A tryptophan in a loop, close to the ends of several helices, marks the site studied here on a TetR family transcriptional regulator from Sphingomonadaceae. The binder is an antibody Fv. All structures and binding effects described here are computed, and none has been measured.

Target sequence: MTAVTLKDRRDARRQDRRETILAVAARSFLEKGYAATSMSAIAATLGGSKGTLWSYFPSKEALFEAVLDHQTVAYRRDLEHALDLAGDLRETLTRFCRNFLEKVTSPDALALHRLVQAEHQRFPEVGRIFYERAPRATQRLLSAYLERCIANGWLRPGDSLRMARRLVGLCISDCHQRLMWGVGPASLPEAIEEDVADAVEIFIRAYAA

Starting antibody: VH: QVQLQQSGADLVRPGASVKLSCTASGFINSDDPLHWVKQRPEQGLEWIGRIRLGSGKTKYAPKFQDKATLTADTSSNTAYLQLSSLTSEDTAVYYCGRIGALGSWGQGTTLTVSS VL: DIVMTQSQKLMSTSVGDRVSITCKASQIVEKYVAWYQQKPGQSPKPLIYLASKRHTGVPDRFTGSGSGTDFTLTINNVQSDDLADYFCLQVKDPVHTFGAGTKLELK

Modelled complex:
């Protein structure tokens, strides 16, 4: 009867408002870049007071960090779910690599990657925040799975983090790299399937026990 | 969780050969290794070798290279340990098992070599 | 072959104690060590893999540590059900080797 409190309803409204702020901020970062995005401009777009925005996020850095957290949570969950130790090794790596490559070749992921490359020298927090949430997180998830594969005798003993870096590197060596230069393939879904298949085959041949 | 079912106890004479079996229930990766371990009465565990179910590739401990032969039948998920030229030193419990995160072991097969 | 030495063949303990069972490899095996528990008449039961990772269903009071050549299985708050033989196994080398075992018994 009293399962929903006034606190619970207030928390839900705050979460909804937070997500609205994050959506507006994400668009501004991707369209204008980090340098050109201002807290004042975001507050104006939201139609609320500047004090309200600052109550959620005390700085542009904190806002950018929250945007990336929000943008990457589903991605990390999907990658983690793909890494099923009970399943077939080759099929699991294929599913992981497909999920990864589909995500990083999306328009928003490409735009974010370009933003980070363009602005990290001037704004080191941009590079750090991105690296920790995307490249590092991806490699650590894969490395943990590969450690268990090695322990099972499916892969030869070795440095699982280096192995993870190699598999990721193979995945992005063709269609993703072309898209970053604006010379992408005629059929992205087909290119993704080809690149994933090649990456997994090379990896298995190199690291099979 | 995959379970390993081993063949029943066996009593054999010196000089004979015997073939012990280990069947995995459920999904096994095509090149998953199945390991064999020997334990003499009141003694420790000795690793005999392993066989990869899909490829049939084997690795043996040097002590067992001339004693043991590992084979596999991928269609039935069954691995076999053949022991030749049996002596009283081969009297032991023989276990099959998987190592690592999904590790599990069979119930063991008691082999008695007696004249 | 890599030799795994469990220098303590027999250890006496009391319920509630903390016990550490050691295992030393003759060569660097990094973290590729497993621990097994075996009670009389039973199959070996997996406890630890990758030196420190507990198998499913293994109580938190069992912990593994070490890397390189020196490895330890620690049992906190020993229970009577923990009285068993304990074996380490290295899986770094393609030819795997067990330690000789450590028997844990009640004082």
């Amino acid at each position: 009867m009293t399962a929903v409190t006034l606190k619970d309803r207030r928390d839900a409204r705050r979460q909804d408002r937070r997500e609205t702020i994050l959506a507006v901020a994400a668009r501004s970062f991707l369209e204008k870049g980090y340098a050109a995005t201002s807290m004042s401009a975001i507050a104006a777009t939201l139609g609320g007071s500047k004090g309200t925005l600052w109550s959620y996020f005390p700085s542009k850095e904190a806002l950018f960090e929250a945007v990336l957290d929000h943008q990457t949570v589903a991605y990390r969950r999907d990658l983690e779910h793909a890494l099923d130790l009970a399943g077939d090794l080759r099929e699991t790596l294929t599913r992981f690599c497909r999920n990864f490559l589909e995500k990083v070749t999306s328009p928003d992921a490409l735009a974010l990657h370009r933003l980070v490359q363009a602005e990290h020298q001037r704004f080191p927090e941009v590079g750090r925040i991105f690296y920790e949430r995307a490249p590092r997180a991806t490699q650590r998830l894969l490395s943990a799975y590969l450690e268990r594969c090695i322990a099972n005798g499916w892969l030869r003993p070795g440095d699982s983090l280096r192995m993870a870096r190699r598999l990721v590197g193979l995945c992005i060596s063709d269609c993703h790299q072309r898209l970053m230069w604006g010379v992408g393939p005629a059929s992205l879904p087909e290119a993704i399937e080809e690149d994933v298949a090649d990456a997994v085959e090379i990896f298995i041949r190199a690291y099979a026990a | 969780q995959v379970q390993l079912q081993q063949s029943g106890a066996d009593l054999v004479r010196p000089g004979a050969s015997v073939k012990l079996s280990c069947t995995a229930s459920g999904f096994i990766n095509s090149d998953d290794p199945l390991h064999w371990v020997k334990q003499r009465p009141e003694q420790g565990l000795e690793w005999i070798g392993r066989i990869r179910l899909g490829s049939g590739k084997t690795k043996y401990a040097p002590k067992f290279q001339d004693k043991a032969t590992l084979t596999a039948d991928t269609s039935s998920n069954t691995a076999y340990l053949q022991l030749s030229s049996l002596t009283s030193e081969d009297t032991a419990v023989y276990y099959c098992g998987r190592i690592g995160a999904l590790g599990s072991w069979g119930q063991g097969t008691t082999l008695t070599v007696s004249s | 072959d890599i030799v795994m030495t469990q220098s303590q063949k027999l250890m006496s303990t009391s319920v509630g104690d903390r016990v550490s069972i050691t295992c030393k490899a003759s060569q660097i095996v990094e973290k590729y060590v497993a621990w097994y528990q075996q009670k009389p008449g039973q199959s070996p039961k997996p406890l630890i893999y990758l030196a420190s990772k507990r198998h499913t269903g293994v109580p938190d009071r069992f912990t593994g540590s070490g890397s390189g050549t020196d490895f330890t299985l620690t049992i906190n708050n020993v229970q009577s059900d923990d009285l068993a033989d304990y074996f380490c196994l290295q899986v770094k080398d393609p030819v795997h080797t067990f330690g000789a075992g450590t028997k844990l018994e009640l004082k």

Numbering runs sequentially along each chain. Antibody residues are called heavy or light, and all others belong to the target. At the start, heavy Asn29 and heavy Leu102 pack against that tryptophan, Trp154, while the light chain reaches Glu147, Arg148 and Pro157. Each design is compared with the parent, the best sequence so far.

## Heavy 102 and light 32

What happens with heavy L102F and light Y32R? The pair is predicted to impair binding. Heavy Phe102 keeps the leucine's contacts with Leu85 and Trp154 and adds Ala86. Light Arg32 gives up the tyrosine's packing on Pro157 and forms a salt bridge with Glu147, while light Lys31 loses its own. The new bridge may therefore only replace an existing one.

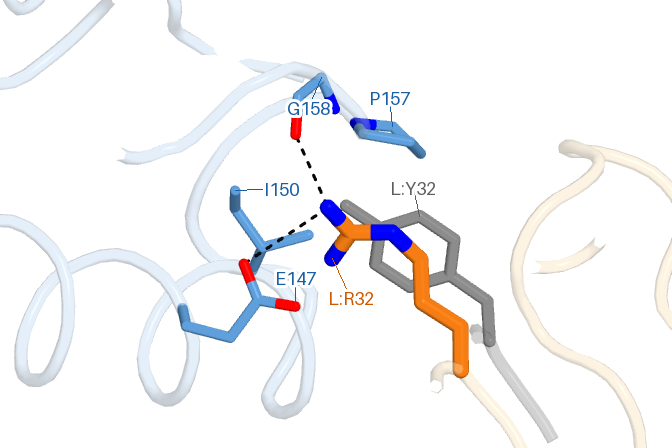
Light Y32R beside Glu147, Ile150, Pro157 and Gly158, with the old side chain gray, the new one orange and target residues blue. Here and below, any dashes link polar atoms that lie close in one sampled model; only those that persist from model to model count as bonds in the text.

## Heavy 52 and 100

How do heavy R52Q and G100K fare? They are expected to reduce affinity. The hydrogen bond from heavy position 52 moves from the backbone of Gly153 to that of Ala209. Heavy Lys100 packs on Gly153, which the glycine did not, but heavy Ala101 loses its backbone hydrogen bond to Asn152. A lysine without an acidic partner may suit this spot poorly.

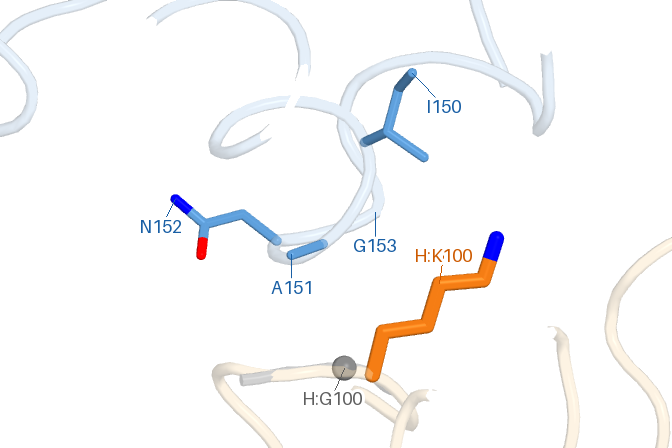
Heavy G100K, in superposed models, near Ile150, Ala151, Asn152 and Gly153.

## Heavy 100 and light 49

What about heavy G100S with light Y49G? This design is predicted to be very harmful. In the parent, heavy Gly100 only grazes Ala151 and Asn152, and light Tyr49, a framework residue, hydrogen-bonds to Arg148. Glycine cannot supply that side-chain bond, but with no reliable model of the new complex, the cause stays uncertain.

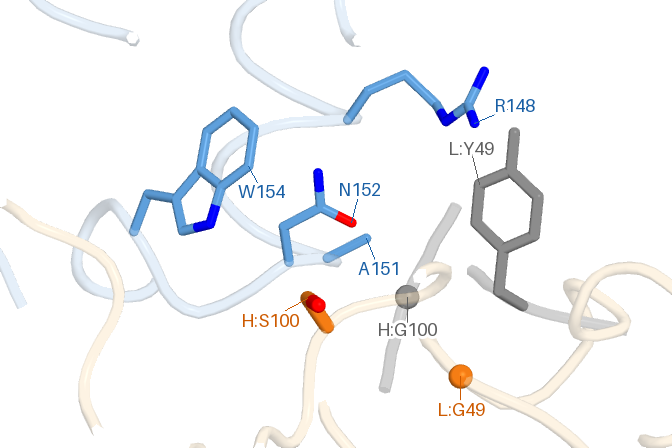
Heavy G100S and light Y49G with Arg148, Ala151, Asn152 and Trp154.

## Heavy 29 and 33

What do heavy N29P and P33V do in CDR-H1? Weaker binding is predicted. Heavy Pro29 packs on Gly87 and Asp88, dropping the asparagine's contact with Trp154, and heavy Val33 loses the proline's packing on Gly153. Heavy Asp32 now meets Trp154, but heavy Asp31 comes close to Asp88, where the like charges may repel.

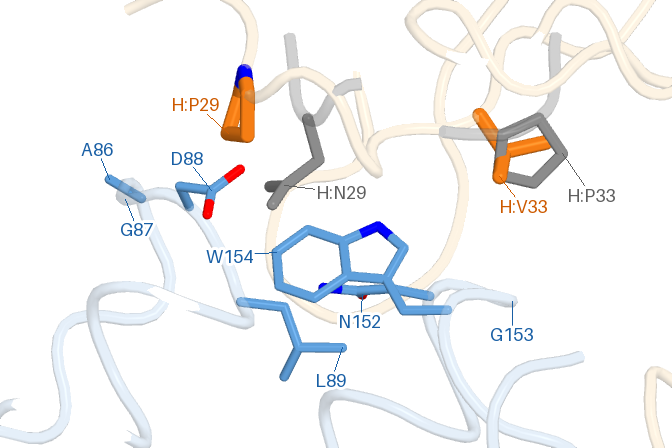
Heavy N29P and P33V near Gly87, Asp88, Gly153 and Trp154.

## Heavy 27 and 52

How does the antibody respond to heavy F27L and R52T? Affinity is expected to fall sharply. The parent's heavy Phe27 rests on Gly87 and Asp88, and heavy Arg52 hydrogen-bonds to the backbone of Gly153. Threonine is probably too short to make that bond, though the design yields no dependable pose in which to check.

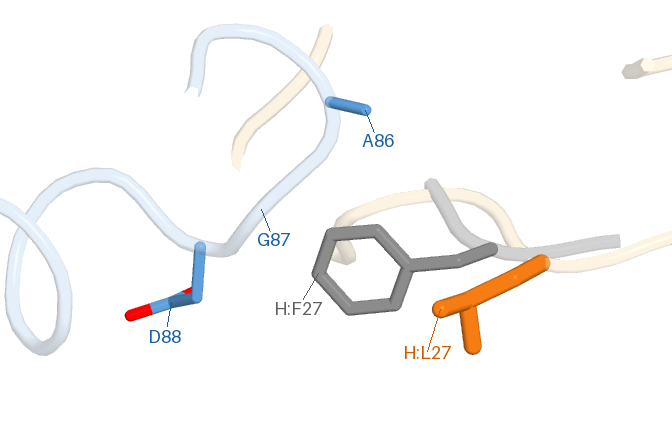
Heavy F27L, superposed on the earlier pose, with Ala86, Gly87 and Asp88.

## Heavy 27 and light 31

What follows from heavy F27Y and light K31L? The prediction is that they impair binding. Heavy Tyr27 gains a hydrogen bond to Asp88 but no longer packs on Gly87. Light Leu31 makes no lasting contact, whereas the lysine packed on Glu147 and formed a salt bridge with it. Losing that charge pair plausibly outweighs the new bond.

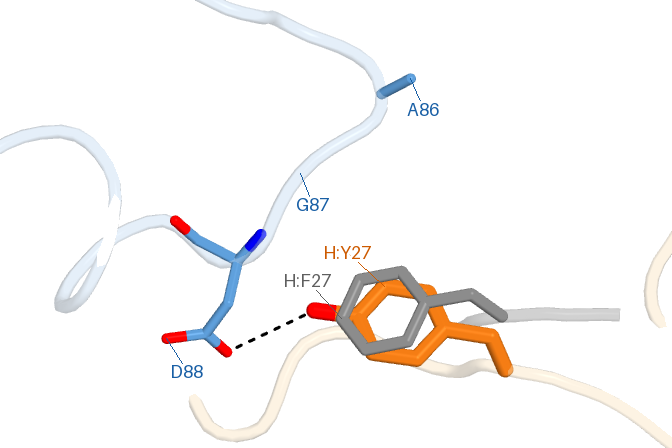
Heavy F27Y beside Ala86, Gly87 and Asp88.

## Heavy 27 and 100

What comes of heavy F27R and G100L? Together they are expected to enhance affinity, and this design becomes the parent. Heavy Leu100 packs on Ala151, placing a nonpolar side chain where glycine left room. Heavy Arg27 abandons Gly87 and Asp88 without finding a steady partner. Elsewhere, heavy Asp31 gains a salt bridge with Arg90, heavy Asp32 meets Trp154, and heavy Arg52 shifts from Gly153 to Ala208. The leucine is an appealing explanation, but neither mutation is tested alone.

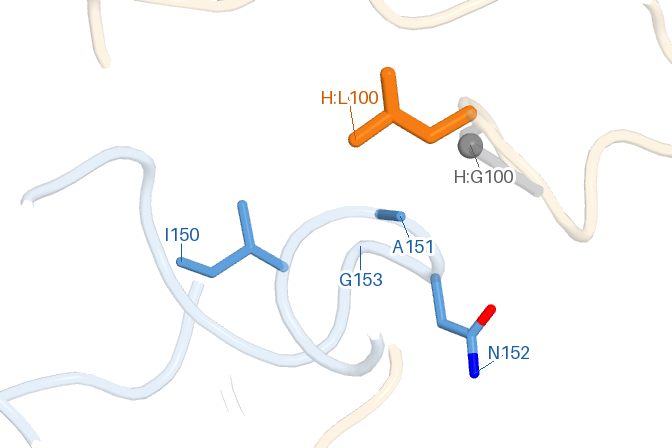
Heavy G100L, in superposed models, near Ile150, Ala151, Asn152 and Gly153.

## Heavy 29 and 32

What is the effect of heavy N29G and D32V? They are predicted to improve binding, and both carry forward into the new parent. Heavy Gly29 sheds the asparagine's packing on Leu89 and Trp154. Heavy Val32 packs on Trp154 as the aspartate did, and a nonpolar side chain probably suits the indole ring better. Heavy Asp31 reaches Ile204, although it also nears Asp88, and heavy Arg52 bonds to the backbone of Ala208. Light Tyr32 loses its bond to Gly158.

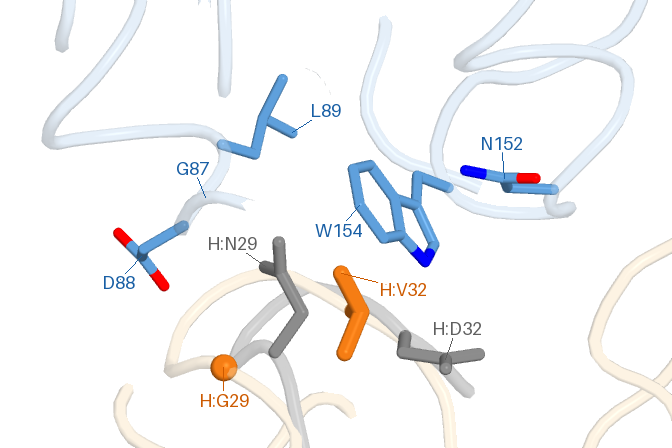
Heavy N29G and D32V near Asp88, Leu89, Asn152 and Trp154.

## Heavy 50 and 100

Where do heavy R50N and L100F lead? Lower affinity is expected. Heavy Phe100 covers Ala151 and Gly153 just as the leucine does, so the larger ring finds no new partner. Heavy Asn50 loses the arginine's hydrogen bond to the backbone of Ala209, and heavy Arg52 loses its bond to Ala208. A looser hold on the end of the target chain may explain the decline.

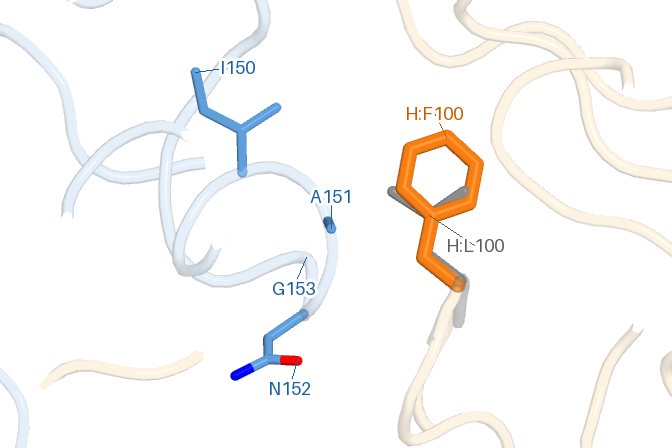
Heavy L100F with Ile150, Ala151, Asn152 and Gly153.

## Light 50 and 92

How do two arginines, light L50R and K92R, perform? They are predicted to be harmful. Light Arg50 keeps the leucine's packing on Ala151 and adds a salt bridge with Glu147, which light Lys31 already engages. Light Arg92, like the lysine, only brushes Pro157. These contacts do not explain the loss.

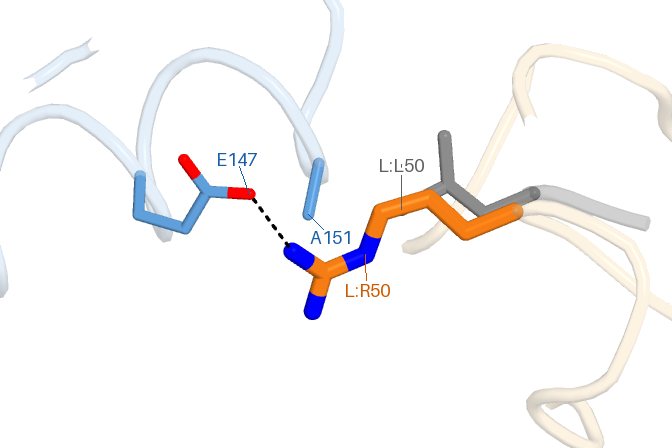
Light L50R beside Glu147 and Ala151.

## Heavy 33 and 102

What if heavy P33K is paired with L102F? Binding is predicted to suffer badly. In the parent, heavy Pro33 lies at the edge of Gly153, Trp154 and Ala209, and heavy Leu102 packs on Asn152 and Trp154. Bulkier side chains could crowd the tryptophan's loop, but no trustworthy pose emerges to show it.

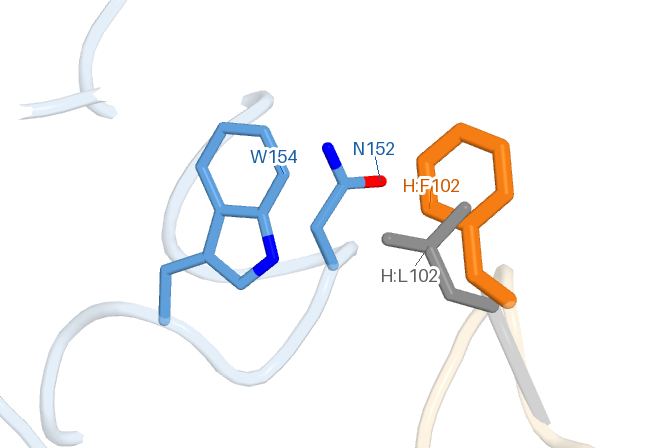
Heavy L102F, superposed on the earlier pose, with Asn152 and Trp154.

## Heavy 29 and 100

What results from heavy G29D and L100A? A large drop in affinity is expected. The parent's heavy Gly29 sits near Asp88, which could repel an aspartate, and alanine offers much less surface than leucine for packing on Ala151 and Gly153. Both explanations are inferences, since the complex cannot be modelled with confidence.

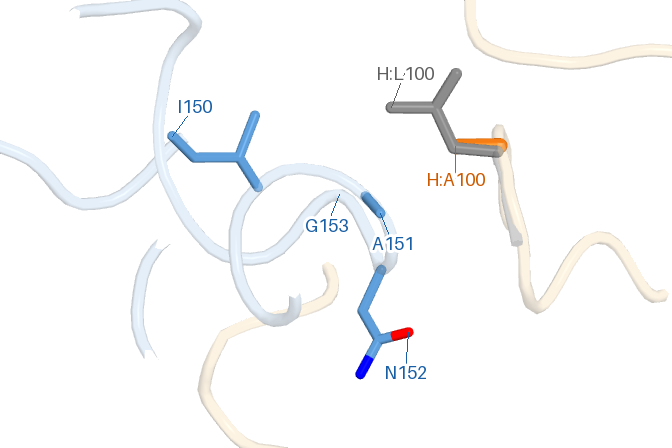
Heavy L100A, superposed on the earlier pose, with Ile150, Ala151, Asn152 and Gly153.

## Heavy 27 and 31

What changes with heavy R27H and D31M? These mutations are predicted to impair binding. In the current parent, heavy Arg27 forms a salt bridge with Glu91, and heavy Asp31 forms one with Arg90. Both disappear. Heavy Met31 packs on Leu89 and Ile204 and removes the like-charge pairing with Asp88, but that apparently does not make up for the lost bridges.

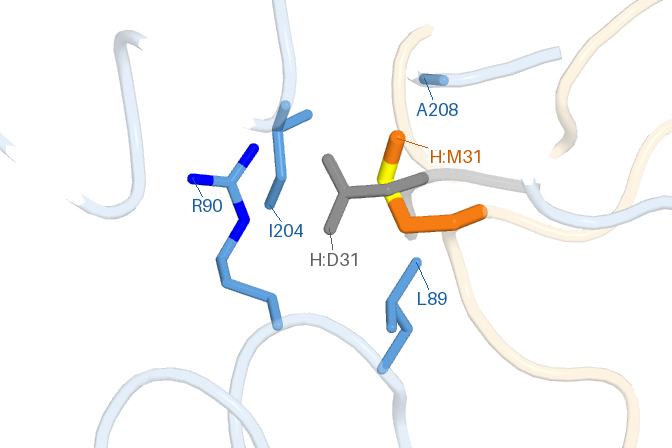
Heavy D31M among Leu89, Arg90, Ile204 and Ala208.

## Heavy 31 and light 92

How does heavy D31N do alongside light K92Y? The combination is expected to reduce affinity. Heavy Asn31 resembles the aspartate in shape but lacks its charge, losing the salt bridge with Arg90 and most of the packing on Arg90 and Ile204. Light Tyr92 stays as marginal to Pro157 as the lysine. This suggests that the charge at heavy position 31 is useful despite the nearby Asp88.

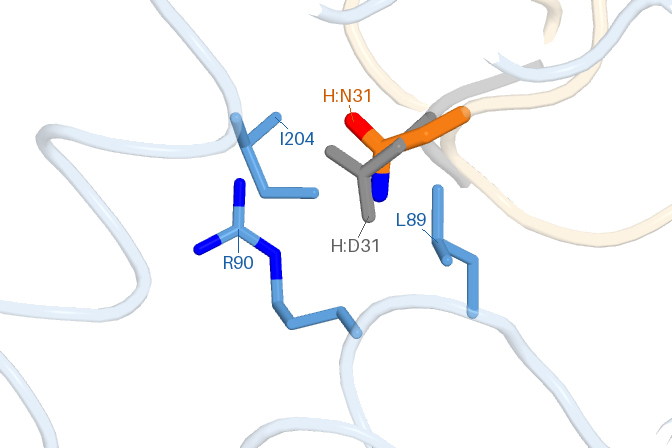
Heavy D31N with Leu89, Arg90 and Ile204.

## Heavy 32 and light 32

And heavy V32D with light Y32F? The predicted effect is harmful. Light Phe32 keeps the tyrosine's packing on Pro157 and adds Ile150. Heavy Asp32 still meets Trp154, but heavy Asp31 loses Ile204. Returning a charge to the tryptophan's side may be costly, although the missing tyrosine hydroxyl could also contribute.

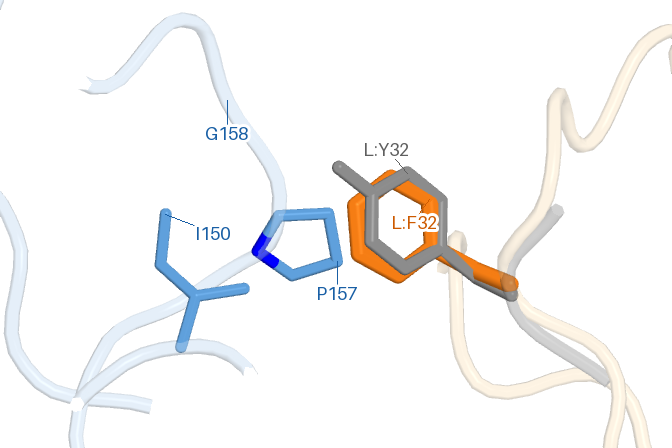
Light Y32F beside Ile150, Pro157 and Gly158.

## What the target favors

Which design comes out best? It carries heavy F27R, N29G, D32V and G100L with an unchanged light chain. It is predicted to bind far better than the starting antibody, and its interface is modelled with confidence.

Best sequence: VH: QVQLQQSGADLVRPGASVKLSCTASGRIGSDVPLHWVKQRPEQGLEWIGRIRLGSGKTKYAPKFQDKATLTADTSSNTAYLQLSSLTSEDTAVYYCGRILALGSWGQGTTLTVSS VL: DIVMTQSQKLMSTSVGDRVSITCKASQIVEKYVAWYQQKPGQSPKPLIYLASKRHTGVPDRFTGSGSGTDFTLTINNVQSDDLADYFCLQVKDPVHTFGAGTKLELK

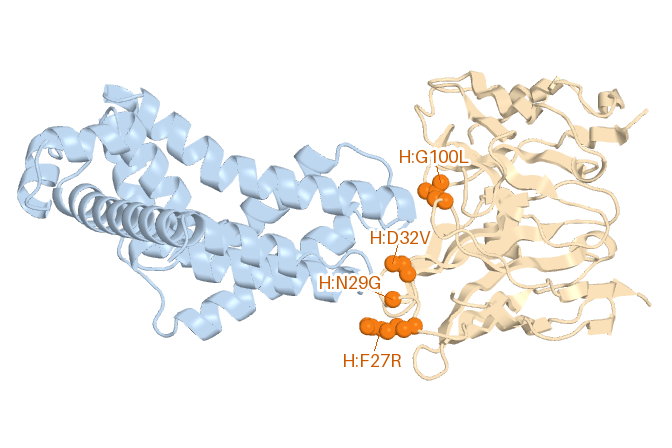
The whole final complex, with the target pale blue, the antibody pale orange and side chains that differ from the start as orange spheres.

What does this target want from a binder? The predictions favor moderately sized nonpolar side chains at the center: heavy Val32 and heavy Leu102 against Trp154, and heavy Leu100 and light Leu50 against Ala151. Light Tyr32 adds a ring on Pro157. Around this core they favor complementary charges, with heavy Arg27 facing Glu91, heavy Asp31 facing Arg90 and light Lys31 facing Glu147. The long heavy Arg50 and heavy Arg52 donate hydrogen bonds to the backbone at Ala208 and Ala209.

The predictions disfavor removing those charges, shortening those arginines, stripping light Tyr49 or adding more positive residues near Glu147. They also disfavor phenylalanine at heavy 100 or 102, alanine in place of heavy Leu100, and aspartate at heavy 29 or 32. Because every design changes two residues, each single-position preference remains an inference.